Side-chain replacements in a nanobody against a DUF2442 protein

The target was a DUF2442 domain-containing protein from Actinomycetes, and the sequence used may be a single domain of it. The binder was a 117-residue nanobody (VHH).

Target sequence: MNRRDARFTAGPYDGKFLVAEEDASGSIAALVCDGRPGALETIADFWFADLRELEIGVTEDGWNVEWLPSGSLGTPR

Starting nanobody: QVQLQESGGGLVQAGGSLRLSCKASGITLSDYIVTWYRQAPGKERELVALITRGGRTSTVDSVKGRFTISRDNVQNTVYLEMNNLKPEDTAVYYCNAYDNRLNQDYWGQGTQVTVSS

This is the structural model for those sequences.
């Protein structure tokens, strides 16, 4: 399954994390998480139709993130 | 020059409804991530709901299903519709507009919401 991990570097979620994972249908559940890598708790979510929409939408929705190696944040609760 | 003005707060009985407004001048709100925060006495300010530049919305679990954030681009206003209000929703509610390109934000002065049991 395709996955993208990121850290928010500014804005309302500054210091929090993004874990976005493609499901079997190809859509993306993008989870906003609090805590630390390996011990993340989901506090919000966004939906994207696919990875292309995720990559475009993160930028165009006004988020500042730093992309991380996939899987580096662990599995959020 | 840039101003966010919250309105719509007040005193309401538990189970009641209020609609907060955040009207902007000097900026166009659809260029910003707009966030409602709240702060109860003795507590830290907490994020309640936000709407992204693209119109995606999120609310925190404690208000999910009861609060809805929306944006009217013609009126340059963001709303927080609050239903089934509970005493724990009592707080000053603040509007924030964040510009990711300049990494800066603007705050309103807040509007008081008081929910009596």
């Amino acid at each position: 399954m395709n996955r993208r991990d990121a850290r928010f570097t500014a804005g309302p979620y500054d210091g929090k994390f993004l874990v976005a994972e493609e499901d079997a249908s190809g859509s993306i559940a993008a989870l906003v998480c609090d805590g630390r890598p390996g011990a993340l708790e989901t506090i919000a979510d966004f939906w994207f139709a696919d990875l292309r929409e995720l990559e475009i939408g993160v930028t165009e929705d006004g988020w500042n993130v730093e992309w991380l190696p996939s899987g580096s944040l662990g599995t959020p609760r | 020059q840039v101003q966010l003005q919250e309105s719509g707060g007040g005193l309401v009985q538990a189970g009641g409804s209020l609609r907060l407004s955040c009207k902007a001048s000097g900026i166009t709100l659809s260029d910003y991530i707009v966030t409602w925060y709240r702060q109860a006495p003795g507590k830290e300010r907490e994020l309640v709901a936000l709407i992204t530049r693209g119109g995606r919305t999120s609310t925190v679990d404690s208000v999910k299903g009861r609060f809805t954030i929306s944006r009217d681009n013609v009126q340059n206003t963001v709303y927080l519709e609050m239903n089934n209000l509970k005493p724990e929703d009592t707080a000053v509610y603040y509007c924030n507009a964040y510009d990711n390109r300049l990494n800066q934000d603007y705050w309103g002065q807040g509007t008081q919401v008081t929910v009596s049991s």

Residues are numbered sequentially along each chain, not by an antibody scheme. The target site comprised a loop (A10 to Y13), a strand segment (T42 to F48), and a helix running into a second loop (G57 to N64). It offered aromatic side chains (Y13, F46, F48, W63) beside acidic ones (D45, E60, D61).

All structures and binding outcomes here were computed, and none was checked by experiment. Each variant was made from, and compared with, the best design up to that point, called the parent sequence.

1. I33F left the binder's predicted hold on the target far looser than that of the parent sequence. In CDR1, I33 had rested against target P12, G62 and W63. The phenylalanine kept these contacts and reached target D61, but binder R53 lost its backbone hydrogen bond to that aspartate and its contact with G62. The larger ring may have pushed CDR2 out of place. The replacement was dropped.

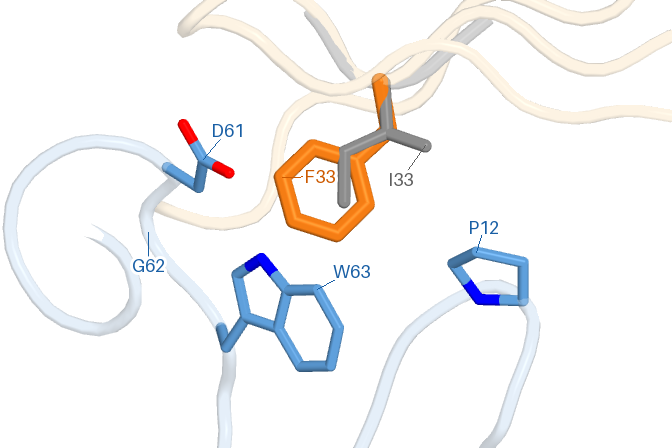
I33F beside target P12, D61, G62 and W63, with the old side chain gray, the new one orange and target residues blue. Only one of the repeated predictions is pictured each time, with dashes for its possible hydrogen bonds; the description keeps to bonds found in a majority of the models.

2. Variant S58F had a far lower predicted target affinity than the parent sequence. The small CDR2 serine had lain against target F46. With phenylalanine there, no reliable pose emerged, so the new contacts could not be assessed. A shortage of room beside the target strand was one possible cause. S58 stayed.

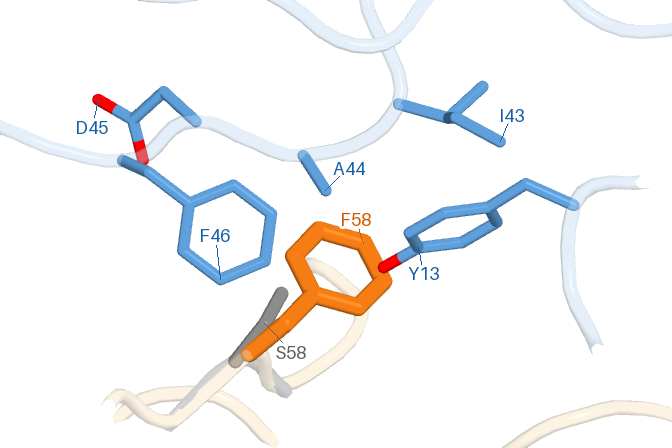
S58F laid onto the earlier design's pose, with target Y13 and I43 to F46.

3. R53P+S58P+Y98W+N100P vs. the parent sequence: stronger predicted binding. In CDR2, P53 still touched target D61 but lacked the arginine's backbone hydrogen bond, and P58 stayed against target F46. In CDR3, W98 covered target A10, G11 and P12 as the tyrosine had, while P100 kept the G62 contact and a backbone hydrogen bond to N64 but gave up the asparagine's other hydrogen bonds. Binder I33 and T52 drew away from target W63.

Elsewhere, binder R56 gained a salt bridge to target E60, and binder T59 and framework D61 formed backbone hydrogen bonds with target D45 and I43, respectively. Proline restricts the backbone and may have favored this strand pairing, although no single replacement could be credited. The variant became the parent sequence.

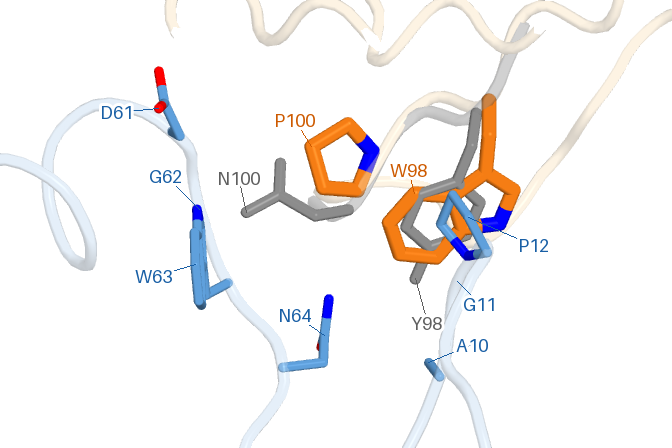
Y98W and N100P with target A10 to P12 and D61 to N64.

4. With P58F, the modelled hold on the target was far looser than in the parent sequence. The proline had sat against target F46, next to the newly paired backbone, whereas the variant could not be placed with confidence. Phenylalanine had now fared badly in place of either serine or proline, pointing to its bulk. P58 was retained.

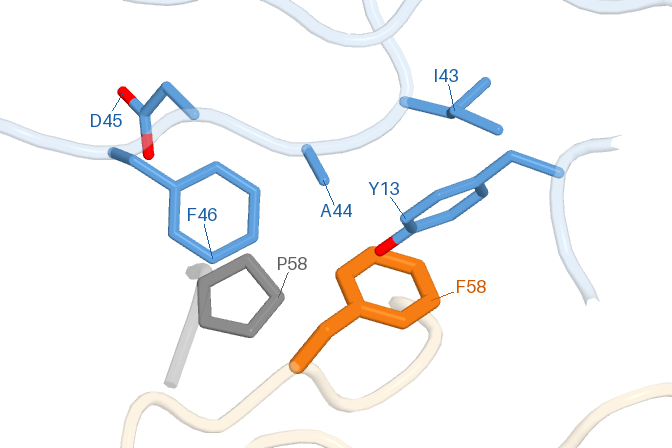
P58F with target Y13 and I43 to F46.

5. Variant P100R showed far lower predicted affinity than the parent sequence. The CDR3 arginine touched target D61 and G62 but formed no salt bridge, and the backbone hydrogen bond to target N64 disappeared. Binder D61 no longer sat near the like charge of target D45, but this evidently did not compensate. The long side chain probably fitted poorly against this loop, and it was rejected.

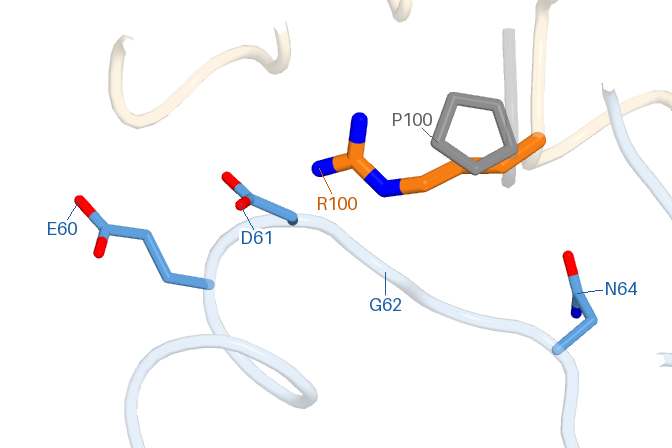
P100R with target E60, D61, G62 and N64.

6. L50E vs. the parent sequence: stronger in the prediction. The CDR2 leucine had made nonpolar contact with target P12 and Y13. Glutamate gave up P12 but stayed against Y13 and added a hydrogen bond to it, plausibly because a carboxylate is a good acceptor for a tyrosine hydroxyl. Binder T35 came into contact with target P12, and the close approach of binder D61 to target D45 was relieved. E50 was carried forward.

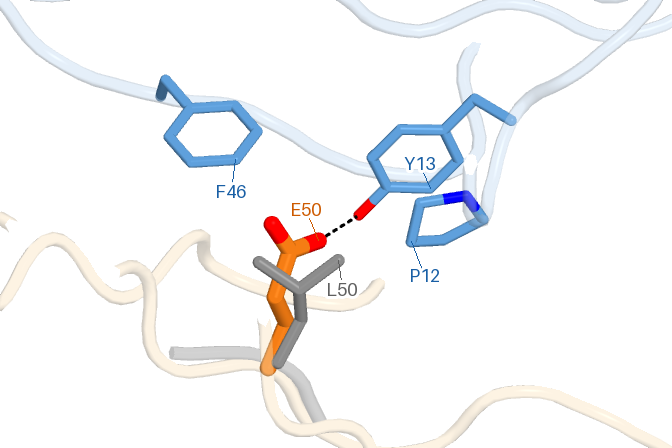
L50E with target P12, Y13 and F46.

7. I33V+E50L+G54N+N103L loosened the predicted hold relative to the parent sequence. V33 still met target P12, and N54 added hydrogen bonds to target E60 and D61. CDR3 position 103 only grazed target A10 and N64 with either side chain. However, L50 regained P12 at the cost of the Y13 hydrogen bond, binder T35 left P12, and binder R56 traded target E60 for E53 as a salt-bridge partner. Undoing L50E was a likely contributor, though not isolated here. The set was discarded.

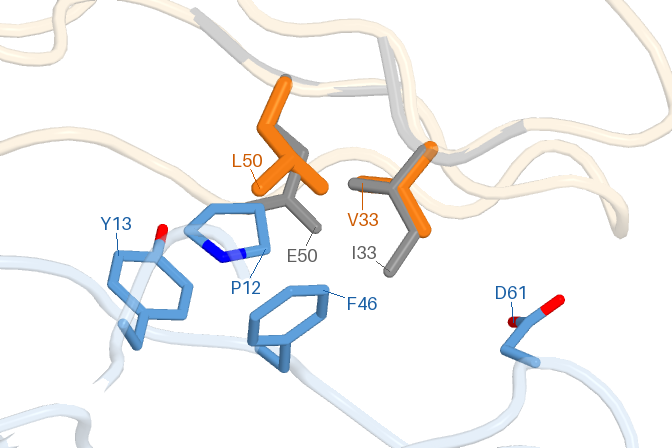
E50L and I33V with target P12, Y13, F46 and D61.

8. Variant P58I fell far below the parent sequence in predicted affinity. The proline's contact with target F46 gave way to a complex with no dependable pose. Isoleucine is nonpolar but branches close to the backbone, so the result suggested that even a medium-sized aliphatic group was too much here. The parent sequence was unchanged.

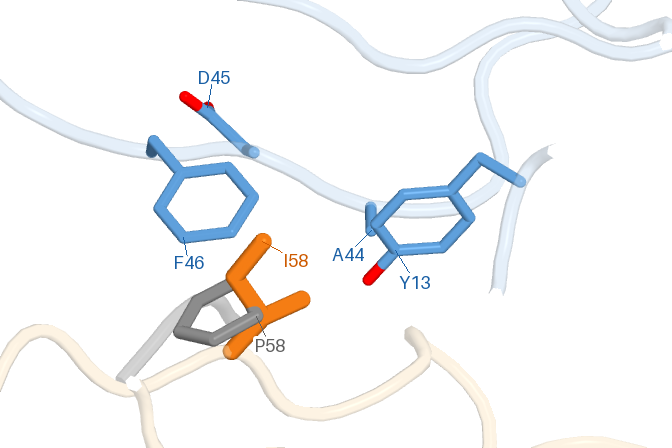
P58I laid onto the earlier design's pose, with target Y13, A44, D45 and F46.

9. G54A vs. the parent sequence: about equivalent in predicted binding. Alanine preserved this CDR2 position's backbone hydrogen bond to target D61 and added a contact with target E60. The methyl group was apparently accommodated but offered little against an acidic side chain. G54 was kept.

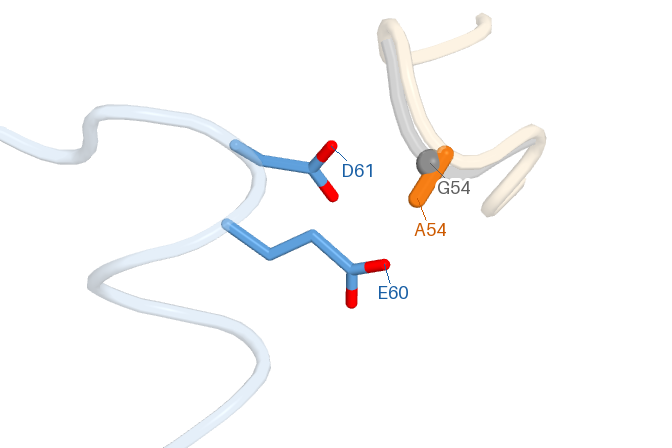
G54A with target E60 and D61.

10. E50V+N103A left the computed hold looser than that of the parent sequence. Valine touched target Y13 but could not hydrogen-bond to it, and A103 lost the asparagine's faint contact with the target. Binder T35 left target P12, while binder T52 gained contact with target F46 and binder P58 with A44 and D45. Loss of the Y13 bond seemed the likelier cause, in line with variants 6 and 7. Neither replacement was kept.

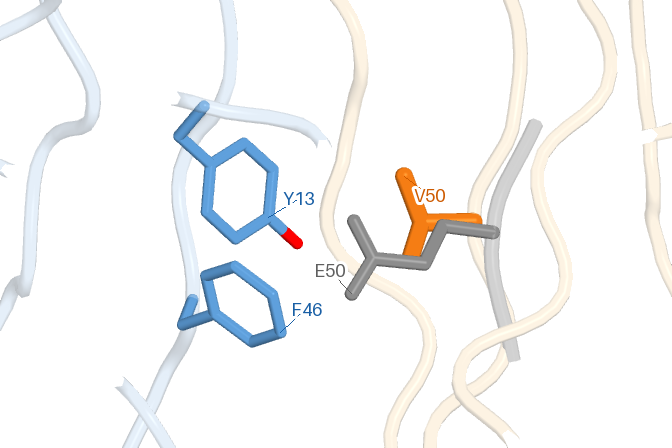
E50V with target Y13 and F46.

11. Variant P100S+N103L had a higher predicted affinity than the parent sequence. Serine lay against target G62 as proline had, and leucine, like asparagine, only brushed target A10 and N64. Binder T35 lost its contact with target P12. These contacts did not explain the gain, and neither replacement was tested alone. Both entered the parent sequence.

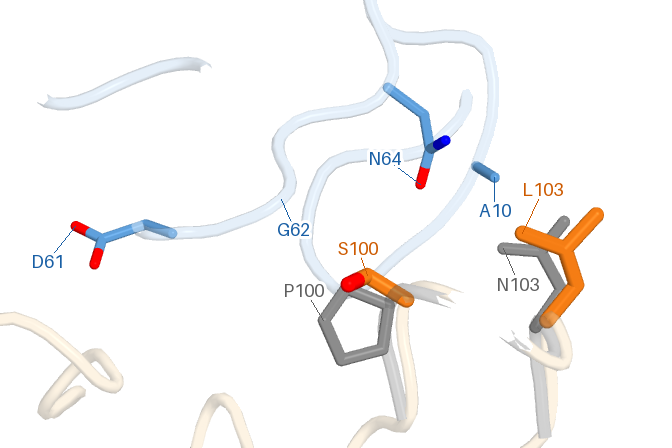
P100S and N103L with target A10, D61, G62 and N64.

12. T59L vs. the parent sequence: weaker predicted binding. The backbone hydrogen bond from this CDR2 position to target D45 persisted, so the contacts gave no explanation. Threonine favors extended strands more than leucine does and may have supported the pairing better. T59 stayed.

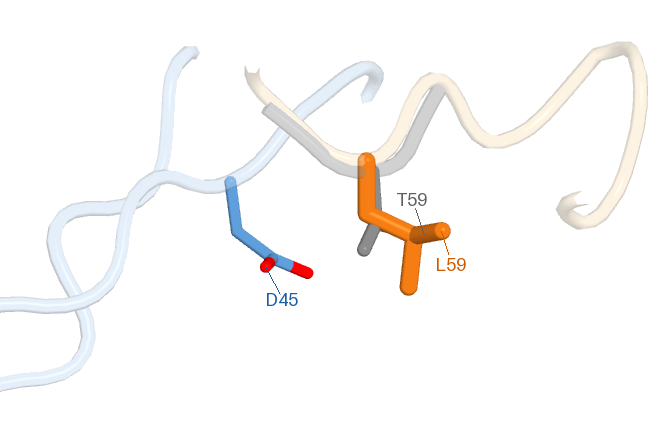
T59L with target D45.

13. P58E+T59S made the predicted hold far looser than in the parent sequence. The original pair had contacted target F46 and paired with the backbone of D45, but the variant found no convincing pose. Glutamate would bring extra length and a negative charge near target D45, and serine lacks threonine's strand-favoring branch. Their effects could not be separated, and both were dropped.

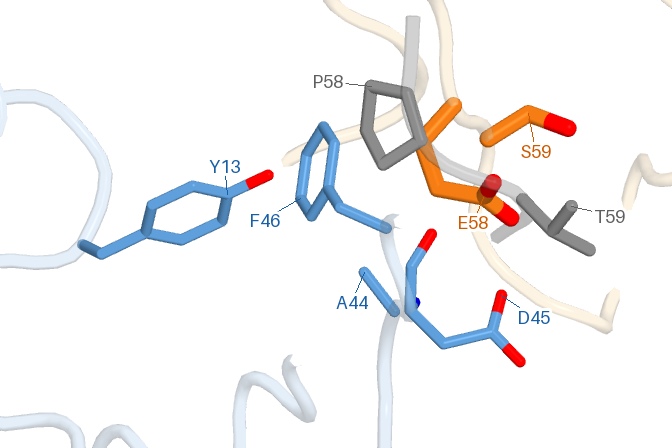
P58E and T59S with target Y13, A44, D45 and F46.

14. Variant I33W+T35W+P53Y+P58L had far lower predicted affinity than the parent sequence. Binder I33 had rested on target P12, with T35 just reaching it, while P53 and P58 met target D61 and F46. Every replacement added bulk, and the model gave no trustworthy arrangement. Crowding was plausible, since enlarging position 33 or 58 alone had already been costly. None was adopted.

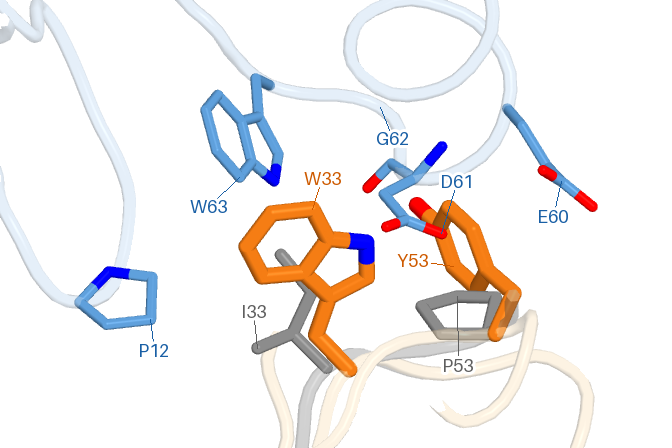
I33W and P53Y laid onto the earlier design's pose, with target P12 and E60 to W63.

15. P53R+P58Y+T59Y+W98Y vs. the parent sequence: far weaker in the prediction. The replaced residues had engaged target D61, F46, D45 and the A10 to P12 loop, respectively, and the variant's pose was unresolved. R53 and Y98 had been compatible with a pose in the starting design, so suspicion fell on the tyrosines at 58 and 59. The set was rejected.

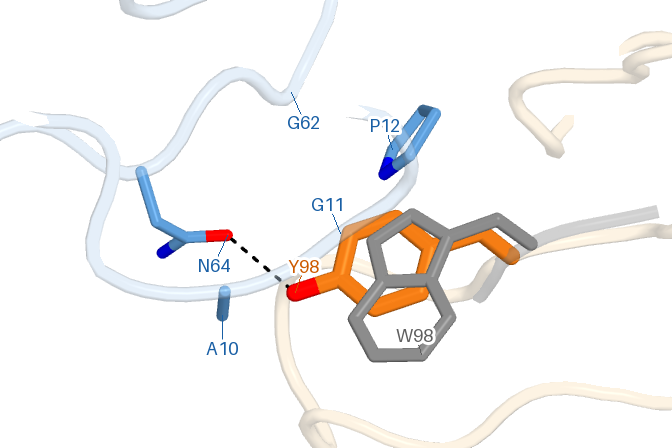
W98Y with target A10, G11, P12, G62 and N64.

16. E50D+R56K left the modelled hold far looser than that of the parent sequence. D50 still hydrogen-bonded to target Y13 and also touched W63. In CDR2, K56 kept target F48 and bonded to the backbone of W47, but lacked the arginine's F46 contact and its salt bridges to target E60 and D61. Binder I33 shifted from target P12 to G62 and W63, while binder L47 reached P12. Lysine probably could not mimic arginine's broad, flat charged group, although the shorter D50 may also have contributed. Neither was kept.

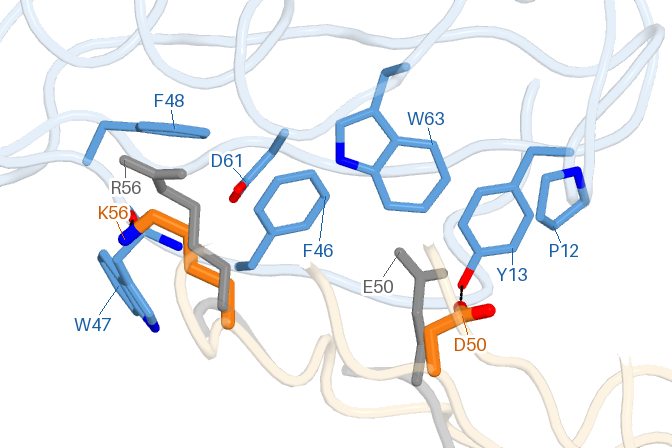
R56K and E50D with target P12, Y13, F46, W47, F48, D61 and W63.

17. Variant P58F, now on the background containing E50, S100 and L103, was far lower in predicted affinity than the parent sequence. As in variant 4, replacing the proline against target F46 left no credible pose. The intervening changes had apparently made no room for the ring, and P58 remained.

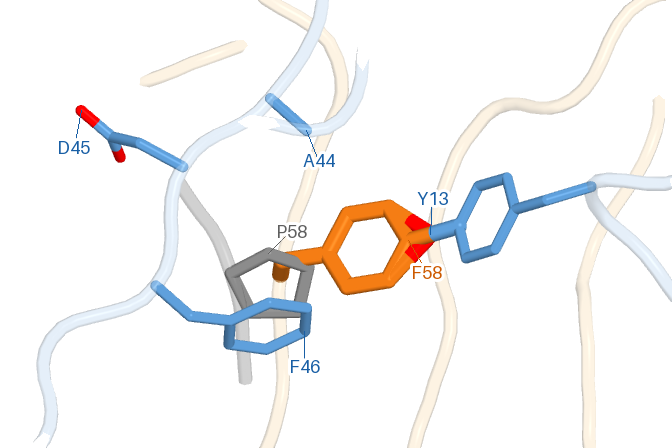
P58F with target Y13, A44, D45 and F46.

18. I33T+T52L vs. the parent sequence: weaker predicted binding. T33 only skimmed target P12, where isoleucine had sat firmly. In CDR2, L52 added contacts with target F46 and W63 but lacked the hydroxyl to hydrogen-bond with target D61. Binder R56 lost its salt bridges to target E60 and D61, bonding instead to the W47 backbone, and binder P58 reached target A44. The added nonpolar contact seemingly did not repay the polar losses. Both replacements were dropped.

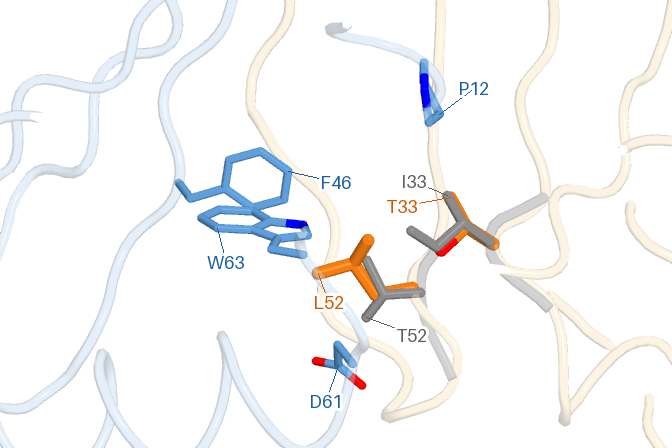
T52L and I33T with target P12, F46, D61 and W63.

The best design overall was variant 11, which differed from the start by L50E+R53P+S58P+Y98W+N100S+N103L. It had a confidently modelled interface and was predicted to bind far better than the starting nanobody.

Final nanobody: QVQLQESGGGLVQAGGSLRLSCKASGITLSDYIVTWYRQAPGKERELVAEITPGGRTPTVDSVKGRFTISRDNVQNTVYLEMNNLKPEDTAVYYCNAWDSRLLQDYWGQGTQVTVSS

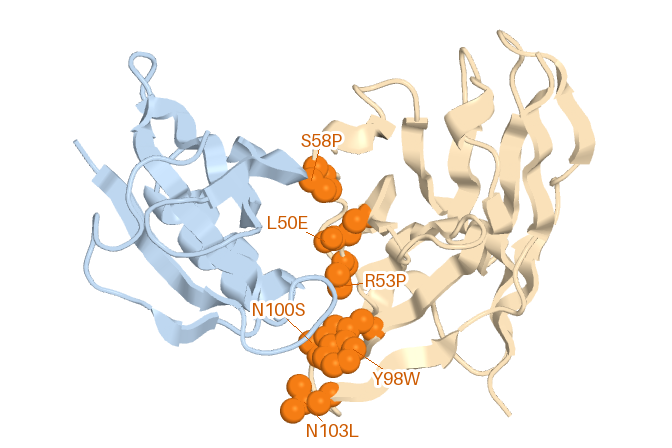
The whole final complex, with the target pale blue, the binder pale orange and side chains that differ from the start as orange spheres.

The predictions favored an interface carried mainly by CDR2. They preferred glutamate at binder position 50, hydrogen-bonded to target Y13, with framework L47 against the same ring. At 56 they favored arginine, lying on target F46 and F48 while pairing with E60 and D61. That target aspartate was also held by the small polar T52, by P53 and by the backbone at 54, where glycine or alanine served. Along the target strand, the favored arrangement was a compact proline at 58 and threonine at 59, with the backbones of binder T59 and D61 bonded to target D45 and I43.

Around this core, the predictions favored isoleucine at 33 against target P12, an aromatic residue at 98 over target A10 to P12, and a small residue at 100 beside target G62. The individual benefits of P53, W98, S100 and L103 were not established. The predictions argued most consistently against anything larger than proline at 58. They also disfavored aromatic bulk at 33, arginine at 100, leucine at 59, and combinations that sacrificed the hydrogen bond to target Y13 or the salt bridges of binder R56.